Engineer: The target is a cupin domain-containing protein from the Terrabacteria group: MAFGQILDNPISGERITFRKTAADTDGDLLVIDLELSPDGHVPGAHVHPHQEERFEVLSGAVKFRRGLKTIVGRPGDTVVVPPGAVHRFMNGGAEPARVRVEVRPALRMEELFETAVALAKEGRTSRRGMPHPLDLALFMGNFHAEVRAPLAPAGLVRALMAPLSWLARHKGLDARYRRPIARAPQSRRDARRPRSRALRRA

The starting minibinder is: DDDDADDLFDAFFGLLFGVDDDDDWGDNGDDDNYTEALAILMYKLAMMIYEAIYDDSDINPDERREMKSMIYAMKEELMEMLKQQ

Folding the sequences together gives this model.
């Protein structure tokens, strides 16, 4: 993603503007501005097992659920979601809301957002933006470091998602998640001799 | 019928991800009964998926063995969770 690039999810009412990318921060941080239409929301409750999210409300109101606690954020308020905390959010009022979100570390959140918006634009989600079960299984598997299902034994969730993913692959739904073999960096361009071979990277 | 599978998926994912639009965002969704209900729904969904795949004539024996392994892993997880009671 490039600085200032916009992802617009017409189904969930989320508009994402990238302010700092993983490339800008060597993977340490992702910063986005998130605009929620009056009906804007994240499609459901979820967990980021390895990332902190910080939400700063810039305008309007945003309703957060973190664990069992409901918080209405207003301009200037900050809500922090630590790694492993179940959370969800939606516009808390009748006007568009804007919130700055910082995600530490960035991981593959940019790809996650791109994929979620693509599924929504392709009509492969519920009316609230949740991917249909087969797409959801592939999505959760591909982004397992970034997002997990809330409130369930992780082993049981994996055991359910495995057969769903298998079925999704048999139906050919997995094309967007396949990586080109040539996607690896040219390991020969920046790692030569002893230093060159030690520095071959993605 | 095919509506039963769709209804079960909707119930499960609505419960798991809290996407029921008519719910007030009050205090709900994390007691022990909720966790057990979710696990039972997960098991029912997996059994339905397994049965649908198992009846597919294009599935080879290696794929059938993998499906059985996934079902056994699920049963073990459910039994372990129920032992905590």
């Amino acid at each position: 993603m490039a600085f200032g690039q916009i992802l617009d999810n017409p189904i969930s009412g989320e508009r994402i503007t990238f302010r700092k990318t993983a490339a800008d921060t060597d993977g340490d941080l992702l910063v986005i501005d998130l605009e929620l239409s009056p009906d804007g929301h994240v499609p459901g409750a979820h967990v980021h097992p390895h990332q902190e999210e910080r939400f700063e409300v810039l305008s309007g109101a945003v309703k957060f659920r973190r664990g069992l606690k409901t918080i209405v954020g207003r301009p200037g308020d900050t809500v922090v979601v630590p790694p492993g905390a179940v959370h969800r959010f939606m516009n808390g009022g009748a006007e568009p809301a804007r919130v700055r979100v910082e995600v530490r570390p960035a991981l593959r959140m940019e790809e996650l957002f791109e994929t979620a918006v693509a599924l929504a634009k392709e009509g492969r989600t519920s009316r609230r933006g949740m991917p249909h079960p087969l797409d959801l299984a592939l999505f959760m598997g591909n982004f397992h470091a970034e997002v997990r299902a809330p409130l369930a034994p992780a082993g049981l969730v994996r055991a359910l998602m495995a057969p769903l993913s298998w079925l999704a692959r048999h139906k050919g739904l997995d094309a967007r998640y396949r990586r080109p073999i040539a996607r690896a960096p040219q390991s020969r361009r920046d790692a030569r001799r002893p230093r060159s071979r030690a520095l071959r990277r993605a | 019928d095919d509506d039963d599978a769709d209804d079960l998926f909707d119930a499960f994912f609505g419960l798991l991800f809290g996407v029921d639009d008519d719910d007030d965002w009050g205090d709900n969704g994390d007691d022990d009964n909720y966790t057990e209900a979710l696990a039972i729904l997960m098991y029912k969904l997996a059994m339905m998926i397994y049965e649908a795949i198992y009846d597919d004539s294009d599935i080879n024996p290696d794929e059938r063995r993998e499906m059985k392994s996934m079902i056994y892993a699920m049963k073990e997880e459910l039994m372990e969770m129920l032992k905590q009671q």

Analyst: Every structure and binding effect here is computed, and however plausible, none is measured.

Engineer: What happens with Asp27→Glu in a binder loop, plus Tyr34→Trp and Leu45→Asn in helix 2?

Analyst: Predicted binding is weaker. Neither the start nor this variant docks reliably, so contacts cannot explain why.

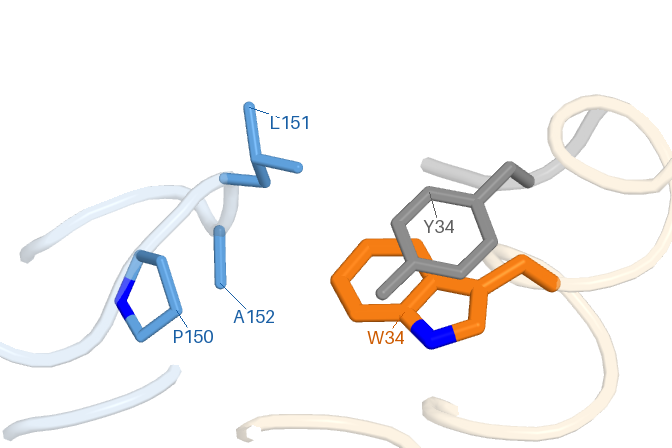
Tyr34→Trp near target Pro150, Leu151 and Ala152, with the old side chain gray, the new one orange and target residues blue. In every panel, a dashed line is a polar contact in that particular model; the text counts only contacts that most of the models share.

Engineer: And Phe17→Ala in helix 1 with Met42→Phe in helix 2?

Analyst: The pair is predicted to weaken binding. One site loses an aromatic ring and the other gains one, but the binder's placement stays uncertain.

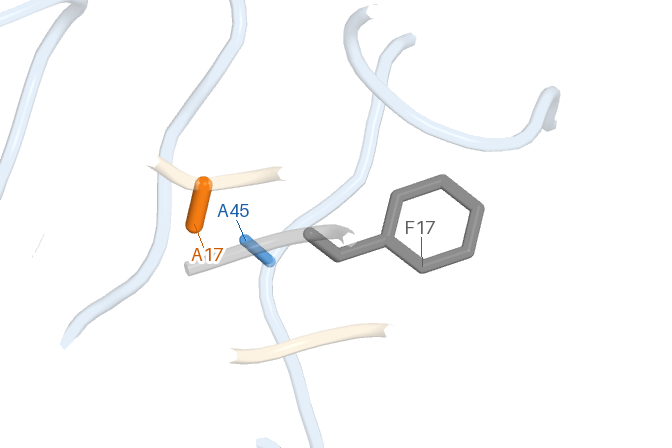
Phe17→Ala near target Ala45, with the designs superimposed.

Engineer: How about Phe9→Met in helix 1, Trp25→Tyr in a loop and Met70→Leu in helix 3?

Analyst: This variant ranks worse than the start. The swaps are fairly conservative, and no dependable interface emerges.

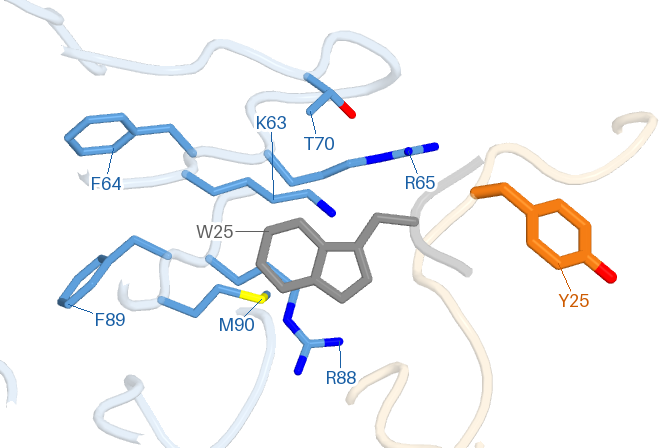
Trp25→Tyr near target Lys63, Phe64, Arg65 and Arg88.

Engineer: What about the loop mutations Trp25→His and Asp27→Ile?

Analyst: It is expected to be a weaker binder. The loop gives up a large ring and a negative charge, with no trustworthy contacts to interpret.

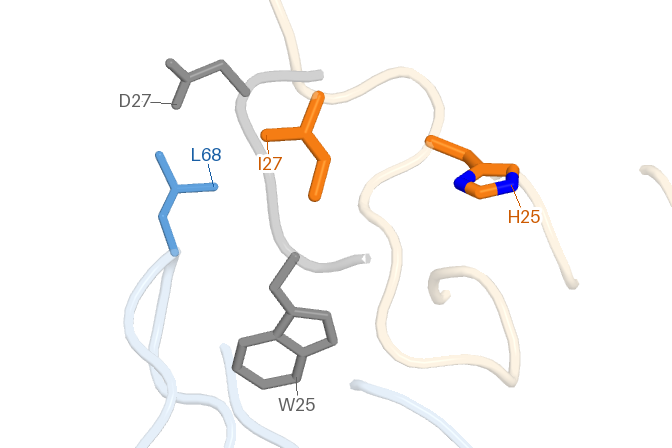
Trp25→His and Asp27→Ile near target Leu68, with the designs superimposed.

Engineer: Suppose we combine Leu16→Gln, Phe17→Ala and, in helix 2, Ala39→Gln?

Analyst: Predicted binding is weaker. Helix 1 loses hydrophobic surface, though with docking unresolved that is only a possible cause.

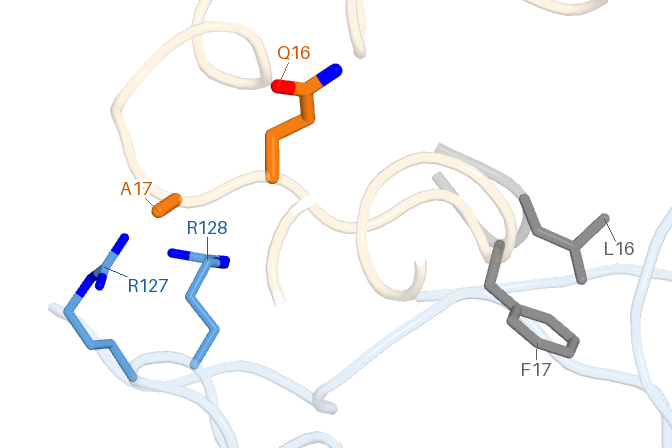
Phe17→Ala and Leu16→Gln near target Arg127 and Arg128, with the designs superimposed.

Engineer: And Phe17→Trp, with Gly18→Phe and Asp21→Glu in the following loop?

Analyst: These are predicted to destabilize the complex. They add bulk and remove a flexible glycine without settling the binder's position.

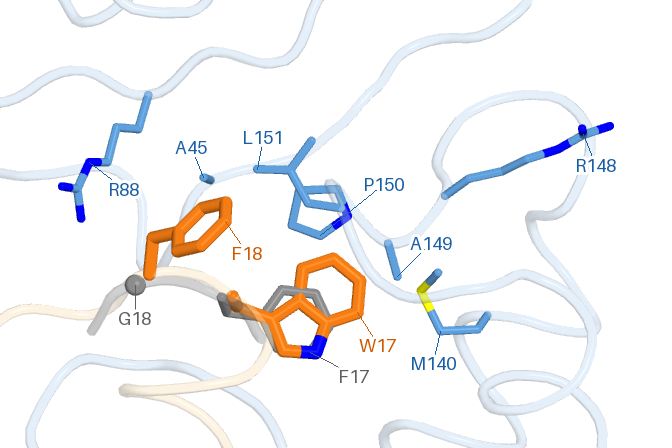
Phe17→Trp and Gly18→Phe near target Ala45, Arg88, Met140 and Pro150.

Engineer: What do Ala46→Gly in helix 2 and Glu77→Phe in helix 3 do?

Analyst: The variant ranks worse. Glycine tends to loosen helices, but there is no reliable interface to support an explanation.

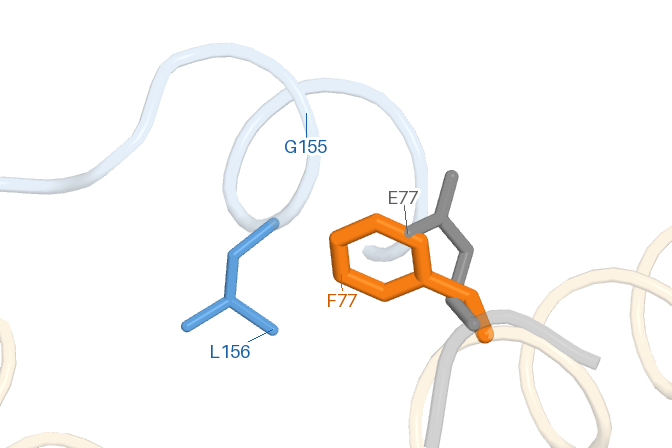
Glu77→Phe near target Gly155 and Leu156, with the designs superimposed.

Engineer: How do the loop mutations Asp21→Glu and Asp30→Val fare?

Analyst: Predicted binding is about unchanged, and placement remains uncertain. The start is still the current lead.

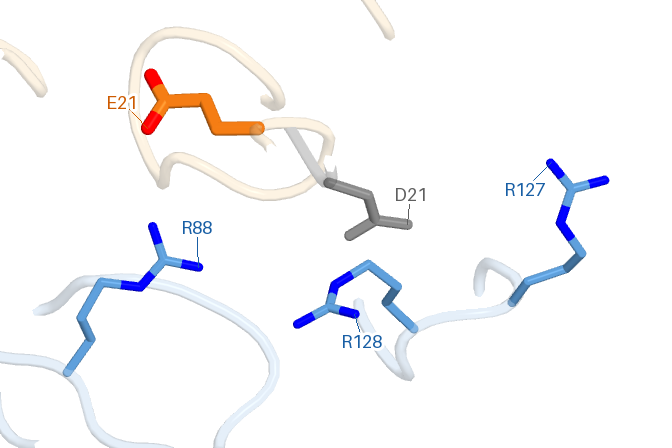
Asp21→Glu near target Arg88, Arg127 and Arg128.

Engineer: What about Phe17→Ile and Asp27→Glu, with Met74→Ile and Glu77→Gln in helix 3?

Analyst: They are predicted to weaken binding. Isoleucine suits helices less well than methionine, but no firm contacts point to a cause.

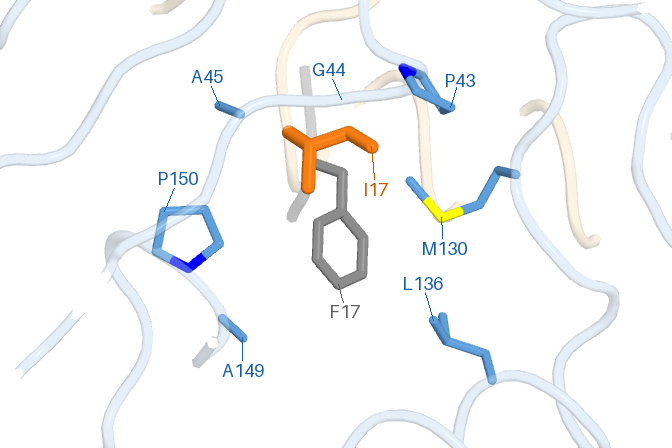
Phe17→Ile near target Pro43, Ala45, Met130 and Leu136.

Engineer: And Phe12→Leu in helix 1, Asp21→Glu, Tyr34→Trp and Met81→Phe in helix 3?

Analyst: Predicted binding is far stronger, and this becomes the current lead. The binder now docks convincingly: Leu12 rests against target Leu160, Trp34 against Leu151, and Phe81 against Pro153 and Leu156, while Glu21 grazes Arg128. Burying these nonpolar target residues plausibly helps, but no mutation can be credited alone.

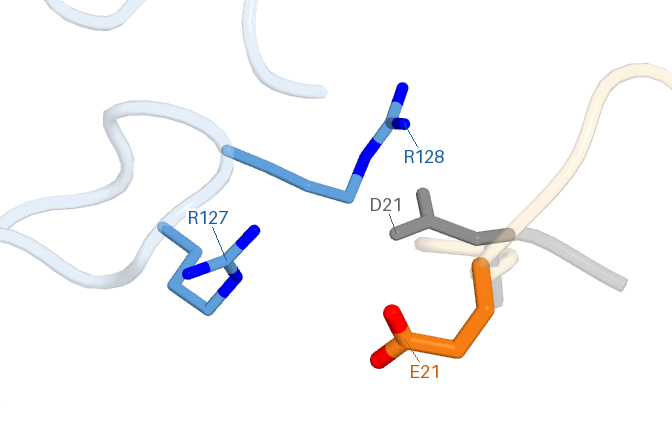
Asp21→Glu near target Arg127 and Arg128.

Engineer: From there, what about Leu12→Gln, Phe13→Leu and Leu16→Asn in helix 1, with Asp20→Glu in the loop?

Analyst: The variant ranks far worse, and docking becomes uncertain. In the current lead, Leu12 meets target Leu160, Phe13 covers Pro133, Leu136 and Met161, and Leu16 brushes the Ala149–Ala152 loop. Polar amides and a smaller residue probably suit this greasy surface poorly. Asp20's backbone hydrogen bond to target Arg128 can no longer be traced either.

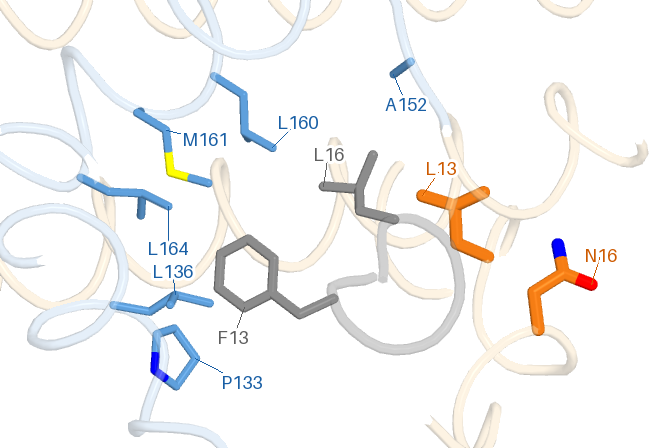
Phe13→Leu and Leu16→Asn near target Pro133, Leu136, Leu160 and Met161, with the designs superimposed.

Engineer: And Leu12→Ile, Asp20→Glu, Leu38→Phe in helix 2 and Phe81→His?

Analyst: It is expected to be a far weaker binder, with no settled placement. Histidine is a more polar partner for target Pro153 and Leu156, and phenylalanine may crowd the spot where Leu38 skims Leu156. The changes facing target Leu160 and Arg128 could also contribute.

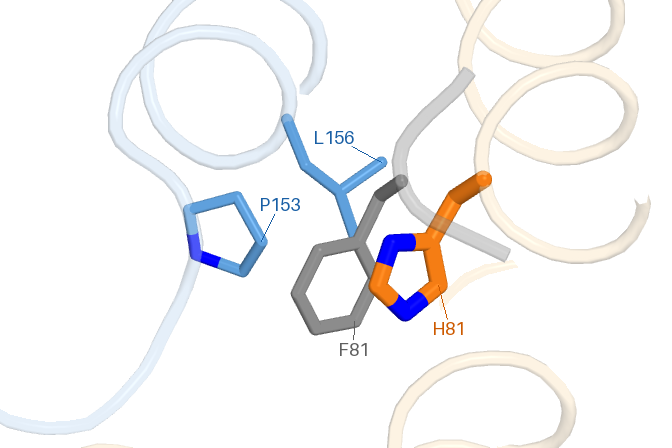
Phe81→His near target Pro153 and Leu156.

Engineer: How about Phe13→Val, Trp25→Ser, Met74→Leu and Phe81→Leu?

Analyst: These are predicted to destabilize the complex greatly, leaving its geometry unclear. Binder Trp25 lies across the target's strands at Lys63–Arg65 and Arg88–Met90, a surface serine is too small to cover. The rings at binder positions 13 and 81 also go, and Met74's fit against target Ala159 and Leu160 is altered. Lost nonpolar contact is a likely cause.

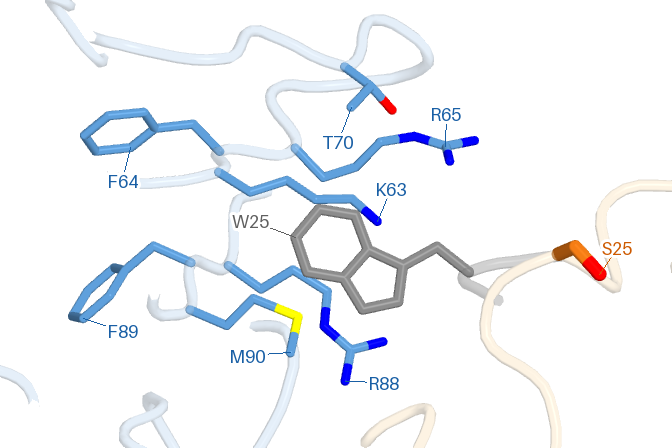
Trp25→Ser near target Lys63, Arg65, Arg88 and Met90, with the designs superimposed.

Engineer: What of Ala5→Leu in helix 1, Ile59→Phe in a loop and Met70→Leu?

Analyst: Predicted binding is stronger, so all three join the current lead. Phe59 keeps isoleucine's contacts with target Trp166 and His170 and adds Leu167, perhaps through its broader surface. Leu70 meets target Ala162, Pro163 and Trp166 as methionine did, and position 5 has no lasting contact either way. Elsewhere, binder Asp58 gains a backbone hydrogen bond to target His170, while binder Ile49 leaves Pro163.

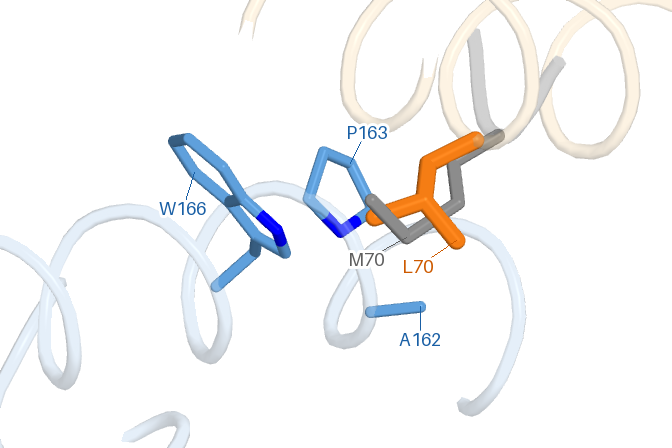
Met70→Leu near target Ala162, Pro163 and Trp166.

Engineer: And Phe9→Met, Gly18→Asp, Asp20→Ser and Trp25→Phe?

Analyst: The set is predicted to strengthen binding and is carried forward. Asp18 retains the backbone hydrogen bond to target Arg88 and adds a salt bridge, a plausible source of the gain. Ser20 makes a backbone hydrogen bond to target Arg128, which Asp20 no longer held steadily. Phe25 covers the same strand residues as tryptophan, though without the backbone bond to Arg65. Met9 keeps target Pro133 and trades Leu164 for Leu134. Binder Leu45 picks up Leu164, while binder Glu66 leaves Trp166.

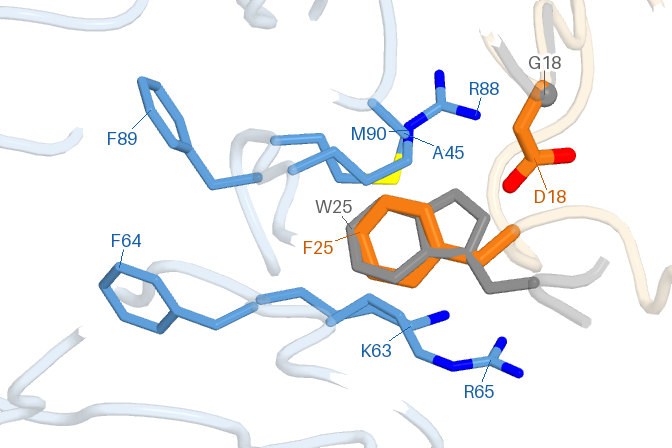
Trp25→Phe and Gly18→Asp near target Lys63, Arg65, Arg88 and Met90.

Engineer: What happens with Val19→Glu and Ser20→Gln in the loop, plus Met42→Tyr?

Analyst: Predicted binding is far weaker. Met42 nestles against target Leu156 and Leu160, whereas the bulkier, more polar tyrosine holds neither. Glu19 meets target Arg128 in place of valine's light contacts with Pro43, Arg88 and Met130, and Gln20 keeps the backbone bond. Binder Glu66 regains Trp166, but helix 1 loses target Leu134, Leu160 and Leu164, suggesting a disturbed hydrophobic interface.

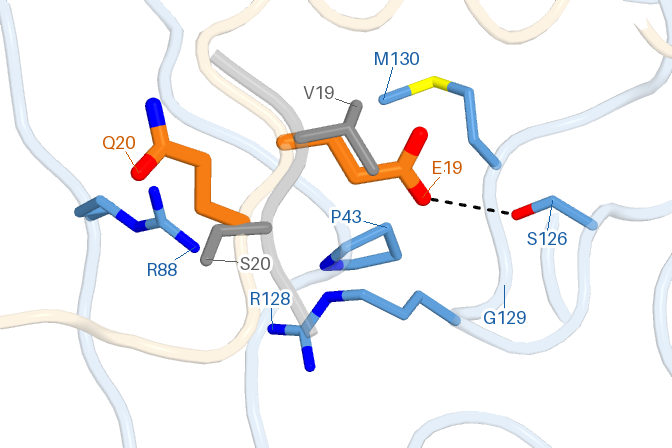
Val19→Glu and Ser20→Gln near target Pro43, Arg88, Arg128 and Met130.

Engineer: And the loop mutations Ser20→Gln, Glu21→Tyr, Asp24→Glu and Phe59→Asn?

Analyst: This variant ranks far worse and no longer docks reliably. In the current lead, Ser20 and Glu21 engage target Arg128, Asp24 forms a salt bridge with Lys63, and Phe59 lies against Trp166, Leu167 and His170. Losing the ring at 59 or the charge at 21 could matter, as could lengthening the acid at 24.

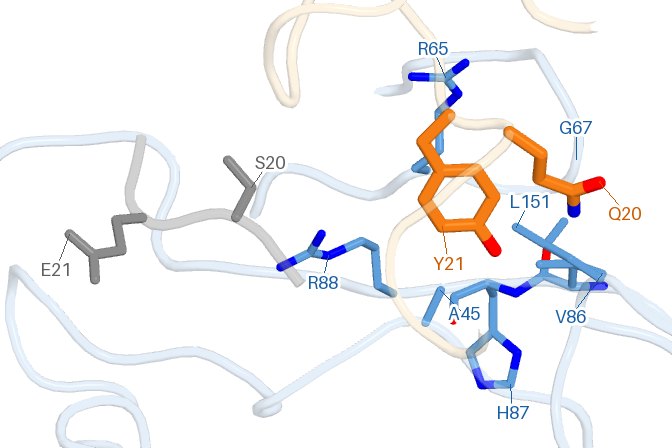
Glu21→Tyr and Ser20→Gln near target Arg65, His87 and Arg88, with the designs superimposed.

Engineer: What about Ile49→Leu in helix 2 and Met79→Glu in helix 3?

Analyst: It is expected to be a stronger binder, and both mutations are kept. Position 49 shifts from target Leu167 to Pro163, while 79 has no lasting target contact before or after. Binder Glu66 regains Trp166, and binder Leu78 loses Leu156. These exchanges do not clearly explain the gain, though leucine's preference for helices may help.

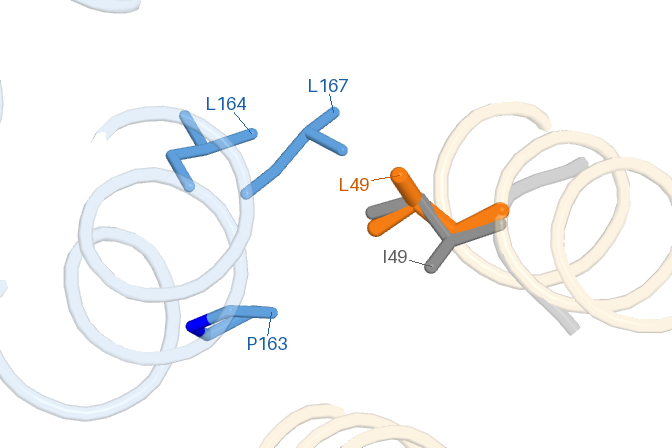
Ile49→Leu near target Pro163, Leu164 and Leu167.

Engineer: Which design is best overall?

Analyst: That last variant, with a confidently modelled interface and far stronger predicted binding than the start: DDDDLDDLMDALFGLLFDVSEDDDFGDNGDDDNWTEALAILMYKLAMMLYEAIYDDSDFNPDERREMKSLIYAMKEELEEFLKQQ

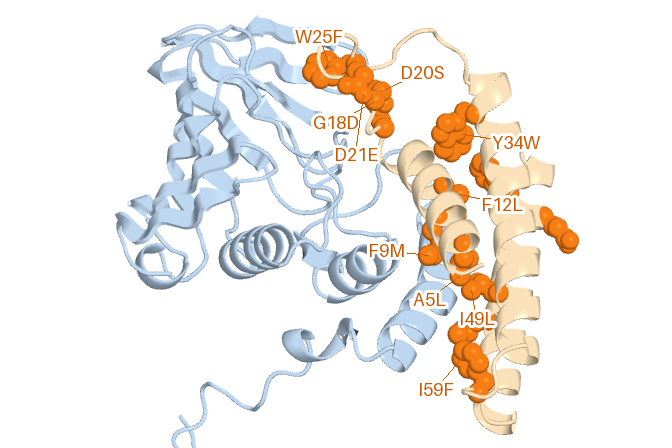
The final complex, with the target pale blue, the binder pale orange and side chains that differ from the start as orange spheres.

Engineer: What does this target want from a binder?

Analyst: The predictions favor broad hydrophobic coverage. Binder Met9, Phe13 and Phe17 cover the target around Pro133, Leu136 and Met161. Leu12, Met42, Leu45, Leu49, Met67, Leu70 and Met74 line its helical stretch from Leu156 to Trp166. Aromatic binder residues take the edges: Phe25 on the strands, Trp34 at Leu151, Phe59 at Trp166 and Phe81 at Pro153.

Polar contacts complete the modelled fit. Binder Asp18 pairs with target Arg88, Glu63 and Glu66 hydrogen-bond to His170 and Trp166 respectively, and backbone bonds reach target Ala45, Lys63 and Arg65.

The predictions disfavor variants that shrink Phe13, put polar side chains at binder positions 12, 16, 25, 59 or 81, or place tyrosine at 42. These mutations all came in groups, so each preference remains an inference.